How does a small helical protein grip a patch of aromatic rings bordered by lysines and loop backbone? The rings offer nonpolar surface to bury, while the charged and polar groups need partners for any water they lose. This is the problem posed by the target, a DUF2116 family Zn-ribbon domain-containing protein from Arcobacteraceae.

Target sequence: MTNSCQYCSKKIPISKVFCSAECKESFFQKIAISVPKPFVKKLYFFCSEEQKEYEIKTFAQRHNWHEKLVTEKIKELFEEYYQCG

Starting minibinder, 94 residues: NNVSGLSPKAAARRFLSAMRRIARSKLSKKEKIRRADIALRRLVRVAARNSKKPRIIEGGGERTKKRFEKAIKNGKDENALKLAEDFVETLLSL

Here is the predicted structure of the unmutated complex.
Amino acid sequence: MTNSCQYCSKKIPISKVFCSAECKESFFQKIAISVPKPFVKKLYFFCSEEQKEYEIKTFAQRHNWHEKLVTEKIKELFEEYYQCG
Amino acid sequence: NNVSGLSPKAAARRFLSAMRRIARSKLSKKEKIRRADIALRRLVRVAARNSKKPRIIEGGGERTKKRFEKAIKNGKDENALKLAEDFVETLLSL
């Protein structure tokens, strides 16, 4: 069984998500561009942890993206925007 | 200071003015936190009473209070002010 790279769709081993570090970087940049700042801010200020999980899952499903990768990027954006931990 | 009847926008302006003074003051961290909590509570009260979903507003207030406290304890006063500005922007866009 093989998998497709989440970014470029190239055939890869089933244990992998990306074919290269470059594709991984490009995918996270694609998430960052696709996620509106108002969406991130609403999650940050006004969503409980349960609501955050629901909203991120729904957003990832809409884009056919791995929920955990989207979650990872959104958490990185929180830190980048606020630098307060 | 009579806050009865204030619009959310007017309350937000007062809040940001207070937060700027607090963040740039020479007050102790403890006193900055105390004053920030009072200012935030006043804004949240006005916003909640003008909202169809006051629990969301109140929850956002509680989370933001904790984040102000953390930023001030860590000596990151300008980050606390940035948080306040973004909180207001987001609150008014709900």
């Amino acid at each position: 069984m093989t998998n497709s790279c989440q970014y470029c769709s190239k055939k890869i081993p089933i244990s992998k998500v990306f074919c290269s570090a470059e594709c991984k970087e490009s995918f996270f940049q694609k998430i960052a561009i696709s996620v509106p700042k108002p969406f991130v801010k609403k999650l940050y200020f006004f969503c409980s942890e349960e609501q955050k999980e629901y909203e991120i899952k729904t957003f990832a499903q809409r884009h056919n993206w791995h929920e955990k990768l989207v979650t990872e990027k959104i958490k990185e954006l929180f830190e980048e925007y606020y630098q307060c931990g | 200071n009579n806050v009865s009847g204030l619009s959310p926008k007017a309350a937000a302006r007062r809040f940001l003015s207070a937060m700027r003074r607090i963040a740039r003051s020479k007050l102790s961290k403890k006193e900055k936190i105390r004053r920030a909590d009072i200012a935030l509570r006043r804004l949240v009260r006005v916003a909640a009473r003008n909202s169809k979903k006051p629990r969301i507003i109140e929850g956002g207030g509680e989370r933001t209070k904790k984040r102000f406290e953390k930023a001030i304890k860590n000596g990151k006063d300008e980050n606390a002010l940035k948080l306040a500005e973004d909180f207001v922007e987001t609150l008014l866009s709900l």

The site includes target K41, K42, Y44, F45, F46, F78, Y81 and Y82 in helices, and C47, S48, Q83, C84 and G85 in loops. The binder faces it mainly with helices 3 and 4. All structures and effects described here are computed predictions, not measurements. Each round makes substitutions in the template, the best binder design so far.

Round 1. Is the variant with K76N and L83I affinity-enhancing, affinity-reducing or neutral?

Result: Predicted to be strongly affinity-reducing. In the template, binder L83 on helix 4 rests against target F45 and Y82, while binder K76, in a loop, only grazes target Q83. The variant cannot be placed reliably on the target, and this round does not separate the two substitutions. Both are dropped.

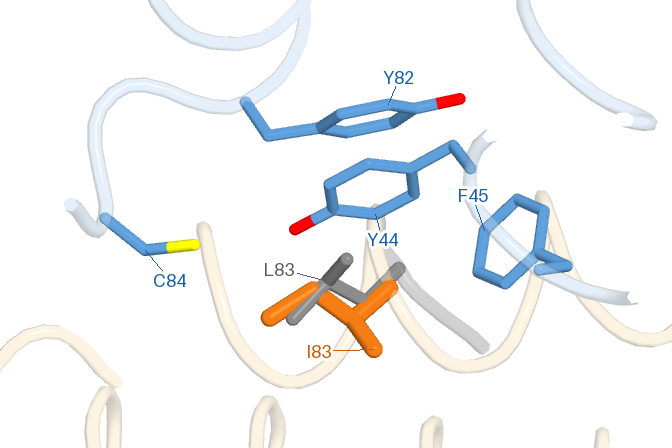
L83I, overlaid on the template's pose, with the old side chain gray, the new one orange, and target Y44, F45, Y82 and C84 blue. Each close-up shows one of several predicted models, with close polar atoms joined by dashes; the text goes by what most predictions agree on, which may be fewer bonds.

Round 2. Is L91K worth making?

Result: Probably not; binding is predicted to fall sharply. Binder L91 on helix 4 lies against target F46, and with lysine no dependable binding mode emerges. The likely cost is a charge where the ring needs a nonpolar neighbor. The template keeps leucine.

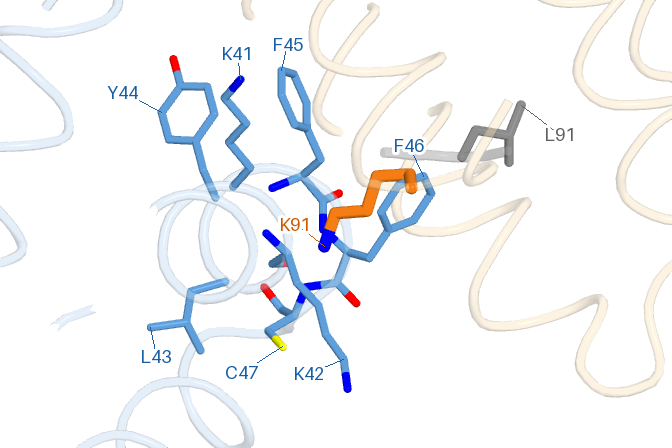
L91K, overlaid on the template's pose, near target K42, F45 and F46.

Round 3. What is the net effect on binding of I57S with L94M?

Result: A large predicted loss. Binder I57 on helix 3 brushes target F46, and L94 at the binder's tail sits against the same ring. The variant's position is uncertain. Either substitution might disturb the nonpolar cover around that ring, and neither is kept.

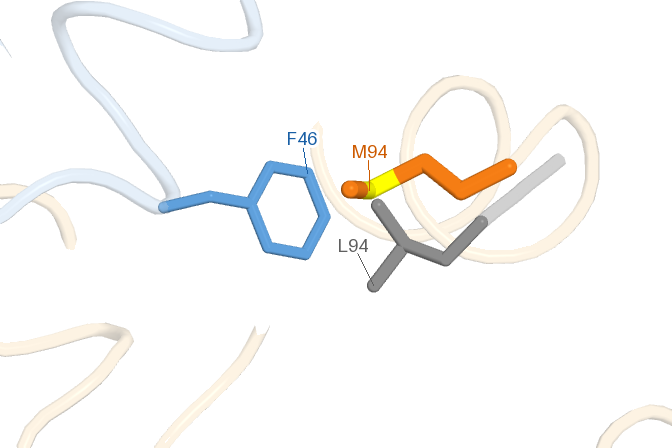
L94M beside target F46.

Round 4. What is the verdict on R67W: tighter, looser or the same binding?

Result: About the same, as modelled. Binder R67 on helix 3 touches target Y44 and hydrogen-bonds to its backbone, but lies near the like charge of target K52. Tryptophan exchanges all this for packing against target F78 and C84, and binder K70 and K82 gain hydrogen bonds to target backbone. Gains and losses appear to cancel, so the template stands.

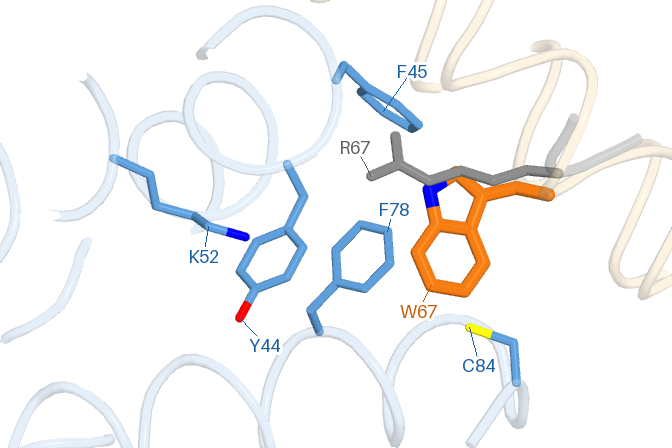
R67W among target Y44, K52, F78 and C84.

Round 5. Does L83V enhance affinity, reduce it or leave it alone?

Result: A large reduction is predicted. Leucine at this helix 4 position reaches target F45 and Y82, whereas the valine variant yields no trustworthy complex. Valine is shorter and, like the isoleucine of round 1, branches next to the backbone, which may suit both the helix and the space between the rings poorly. It is discarded.

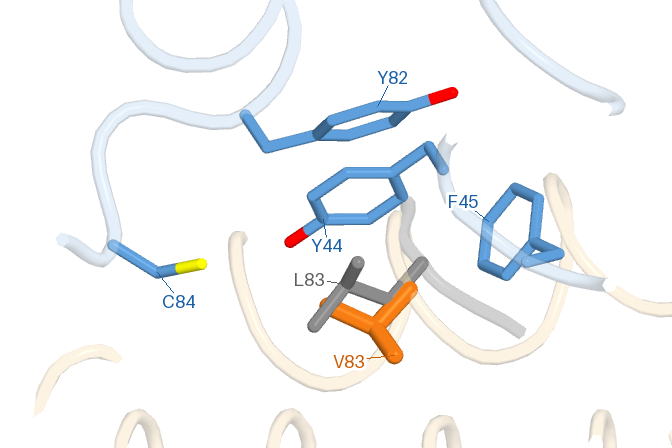
L83V, overlaid on the template's pose, with target F45 and Y82.

Round 6. Would K70R with L91S be worthwhile?

Result: Probably not; a steep fall in binding is expected. Binder K70 on helix 3 hydrogen-bonds to the backbone of target G85, and binder L91 covers target F46. The variant has no reliable placement and is set aside. A polar residue at binder position 91 echoes round 2, although the arginine may also contribute.

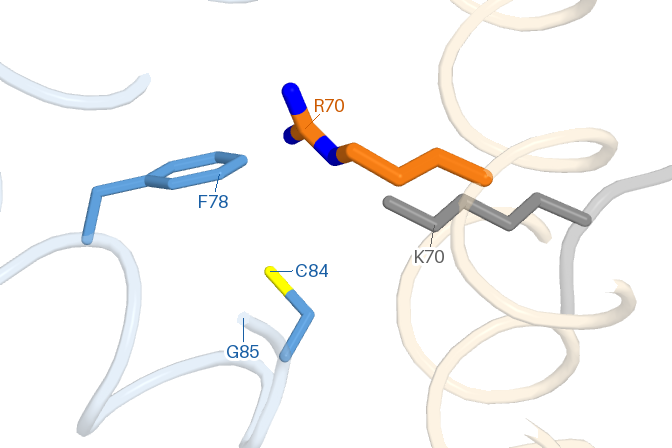
K70R near target F78, C84 and G85.

Round 7. On balance, what does D86Y do to binding?

Result: A large net loss is predicted. Binder D86 on helix 4 forms a salt bridge with target K41, hydrogen-bonds to target Y82, and lies against that ring and target F45. Tyrosine removes the charge and adds bulk, which plausibly explains why no convincing complex appears. Aspartate stays.

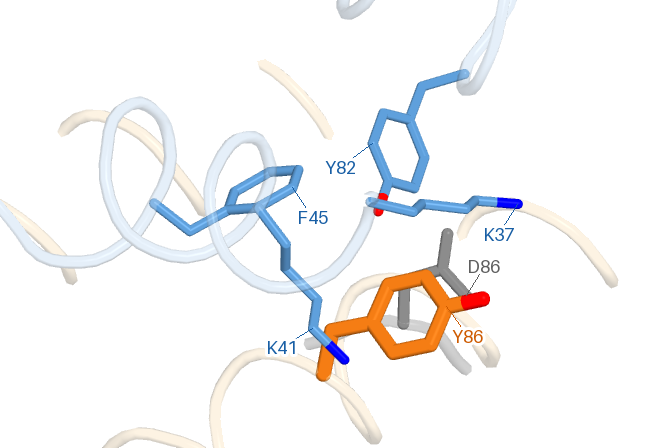
D86Y with target K41, F45 and Y82.

Round 8. Does L83M make binding tighter, looser or the same?

Result: Tighter, by prediction. Methionine touches target F45 and Y82 just as leucine does. The differences lie elsewhere: binder A71, N74 and K76 now engage target C84, while binder T90 loses touch with target K41. A flexible, unbranched side chain may let the binder settle closer to the target's tail. L83M enters the template.

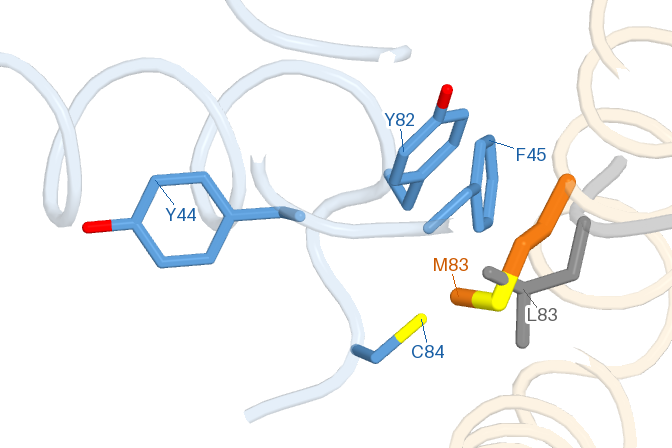
L83M with target F45, Y82 and C84.

Round 9. How does R67Y with L92F classify: affinity-enhancing, affinity-reducing or neutral?

Result: Affinity-enhancing, as computed. Binder Y67 preserves the arginine's hydrogen bond to the backbone of target Y44 and its packing with target Y44 and F78, and adds target F45. Binder position 92, on helix 4, makes no lasting target contact before or after. Some contacts with target Q83 and C84 disappear. Tyrosine is the more visible explanation for the gain, but it is not tested alone. Both substitutions are carried forward.

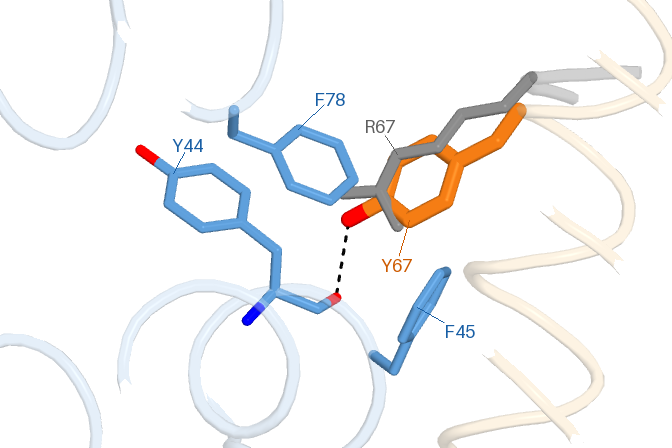
R67Y among target Y44, F45 and F78.

Round 10. Is there a case for D86P?

Result: Probably not; predicted binding drops heavily. Proline cannot reproduce the aspartate's salt bridge to target K41 or its hydrogen bond to target Y82, and it may also distort binder helix 4. The variant finds no well-defined position, and the template is unchanged.

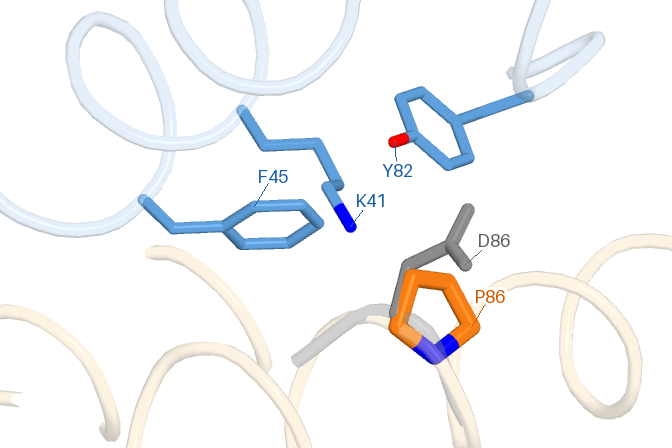
D86P with target K41, F45 and Y82.

Round 11. What net change in binding comes with M83N?

Result: A large computed loss. Binder M83 now touches target F45, Y82 and C84. Asparagine still meets both rings but loses the cysteine, and a salt bridge gained between binder E89 and target K41 does not compensate. Burying a short polar amide among aromatic rings is probably costly. Methionine remains.

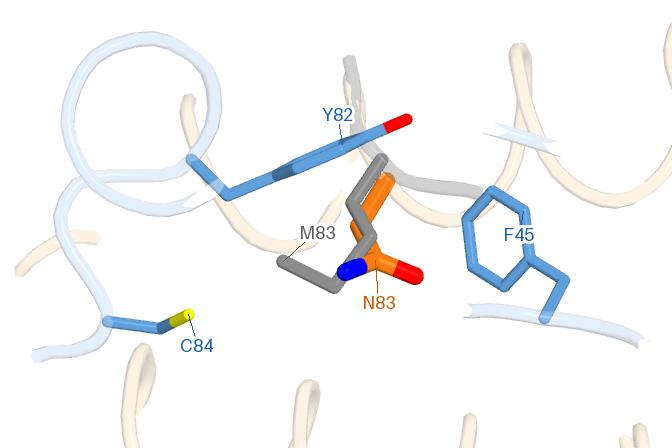
M83N with target F45, Y82 and C84.

Round 12. Tighter, looser or the same: where does A71L fall?

Result: Tighter binding is predicted. Alanine at this helix 3 position has no consistent contact with the target in the template. Leucine reaches target Y82 and C84, and binder M83 picks up target F78. The larger side chain seems to fill spare room at the edge of the nonpolar patch. A71L joins the template.

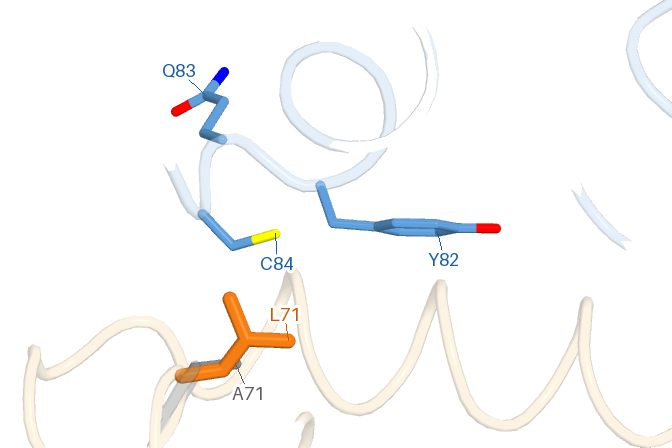
A71L near target Y82, Q83 and C84.

Round 13. Is T90V enhancing, reducing or neutral for affinity?

Result: Predicted to be neutral. Threonine and valine have similar shapes, and from binder helix 4 both lie against target K42, F45 and F46, which suggests the hydroxyl matters little. Binder L71 slips off target C84 without evident cost. The template retains threonine.

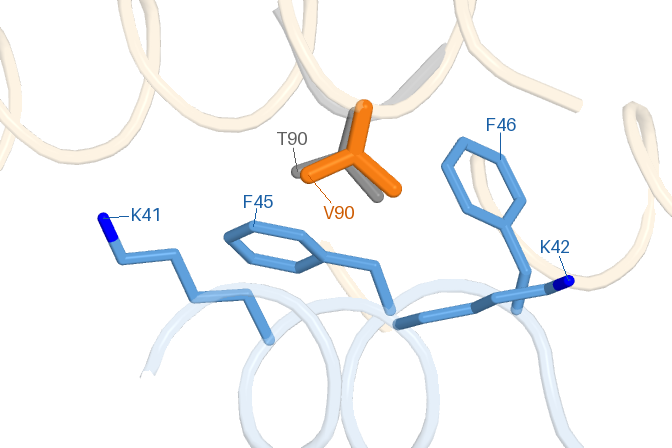
T90V with target K42, F45 and F46.

Round 14. Is D86Y worth making on the current template?

Result: Probably not; binding is expected to fall a long way. As in round 7, the complex becomes uncertain once the aspartate pairing with target K41 and Y82 is replaced. The packing added since then apparently cannot make up for it, and binder D86 stays.

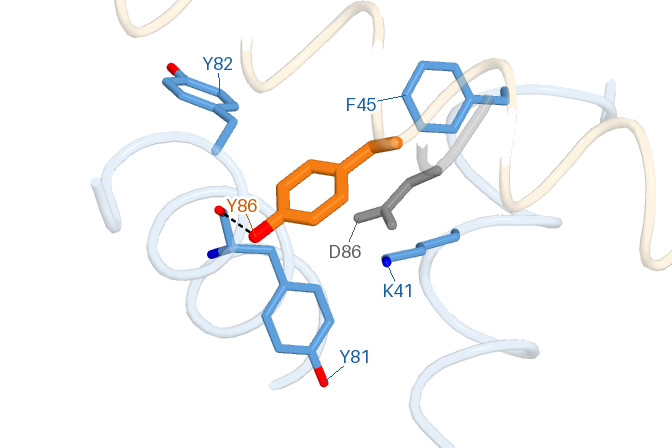
D86Y among target K41, F45, Y81 and Y82.

Round 15. What is the overall effect of R63W with M83I?

Result: A large net loss in modelled binding. Binder R63 on helix 3 hydrogen-bonds to the backbone of target F45 and C47, whereas tryptophan only leans on target Y44. Binder I83 keeps methionine's partners, target F45, F78 and Y82. Binder Y67, however, gives up target F45 and its hydrogen bond to target Y44, and engages target E79. Either substitution could drive this rearrangement, and neither is adopted.

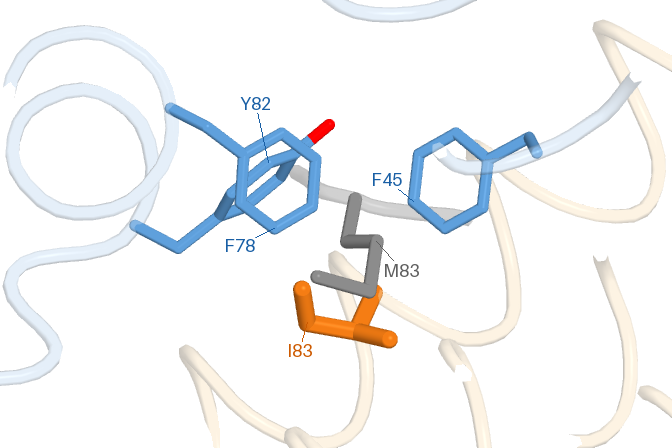
M83I with target F45, F78 and Y82.

Round 16. What is the call on K76Q: tighter, looser or the same?

Result: Much the same, by prediction. Binder K76 touches target Q83 and hydrogen-bonds to its backbone, while glutamine bonds to the backbone of target Y82 and Q83. Either donor seems adequate in this loop, so the template keeps lysine.

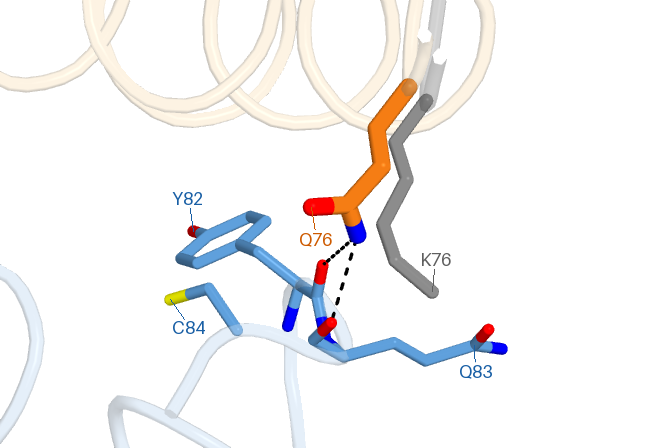
K76Q near target Y82, Q83 and C84.

Round 17. Does R63W with N79Q count as affinity-enhancing, affinity-reducing or neutral?

Result: Affinity-reducing in the prediction, though less severely than round 15. Binder W63 lies against target F46, C47 and S48 but lacks the arginine's hydrogen bonds. On binder helix 4, Q79 still touches target Y82 but loses the asparagine's bond to that residue's backbone. The new packing apparently fails to repay the lost bonds, though each substitution's share is unknown. Both are dropped.

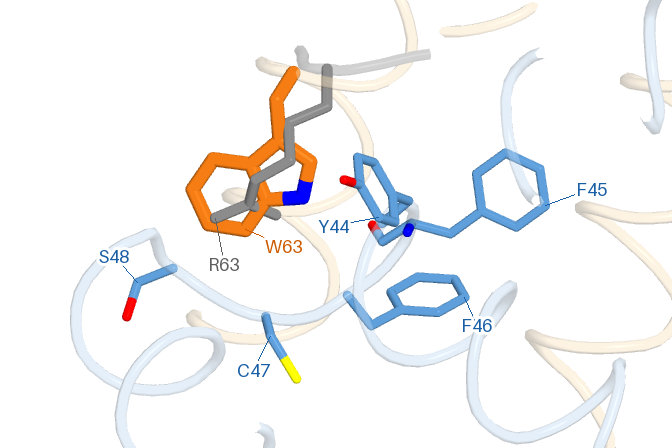
R63W with target F45, F46, C47 and S48.

Round 18. Is K70R with N79E worth it?

Result: Not for binding; little change is expected. Binder K70 hydrogen-bonds to the backbone of target C84, while arginine finds no stable partner. Binder E79 loses the backbone bond to target Y82 but touches both that residue and target C84. Binder L71 and K76 also lose interactions with the target's tail. The contacts do not explain why these losses cost so little. The template stands.

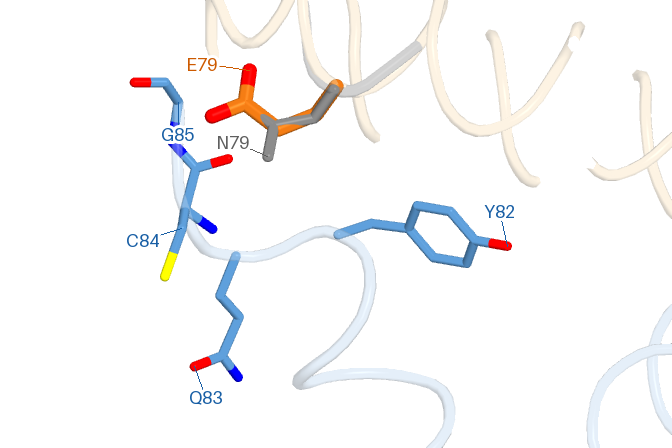
N79E near target Y82, Q83, C84 and G85.

The best design overall is the template from round 12. It carries R67Y, A71L, L83M and L92F, has a confidently modelled interface, and is predicted to bind far better than the starting design.

Final sequence: NNVSGLSPKAAARRFLSAMRRIARSKLSKKEKIRRADIALRRLVRVAARNSKKPRIIEGGGERTKKYFEKLIKNGKDENALKMAEDFVETLFSL

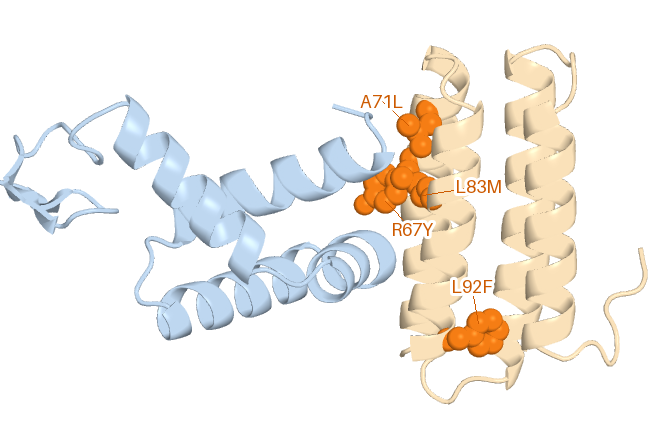
The whole final complex, with the target pale blue, the binder pale orange, and the side chains that differ from the start as orange spheres.

The predictions favor a binder that covers the target's aromatic rings with well-fitted nonpolar side chains. Binder position 83 does best with methionine against target F45, F78 and Y82, and position 71 gains from leucine reaching target Y82 and C84. Tyrosine at binder position 67 combines ring packing with a backbone hydrogen bond, although its benefit is seen only alongside L92F. Binder I56, F87, T90, L91 and L94 surround target F46, with valine serving about as well at position 90; positions 56 and 87 are untested.

Around this patch, the predictions favor aspartate at binder position 86, paired with target K41 and Y82. They probably also favor arginine at 63 for bonding to target backbone, though it is only ever replaced together with another residue. Binder positions 70, 76 and 79 tolerate some polar exchanges. The choices to avoid in the binder are polar or beta-branched side chains at 83, charged or polar ones at 91, and tyrosine or proline at 86.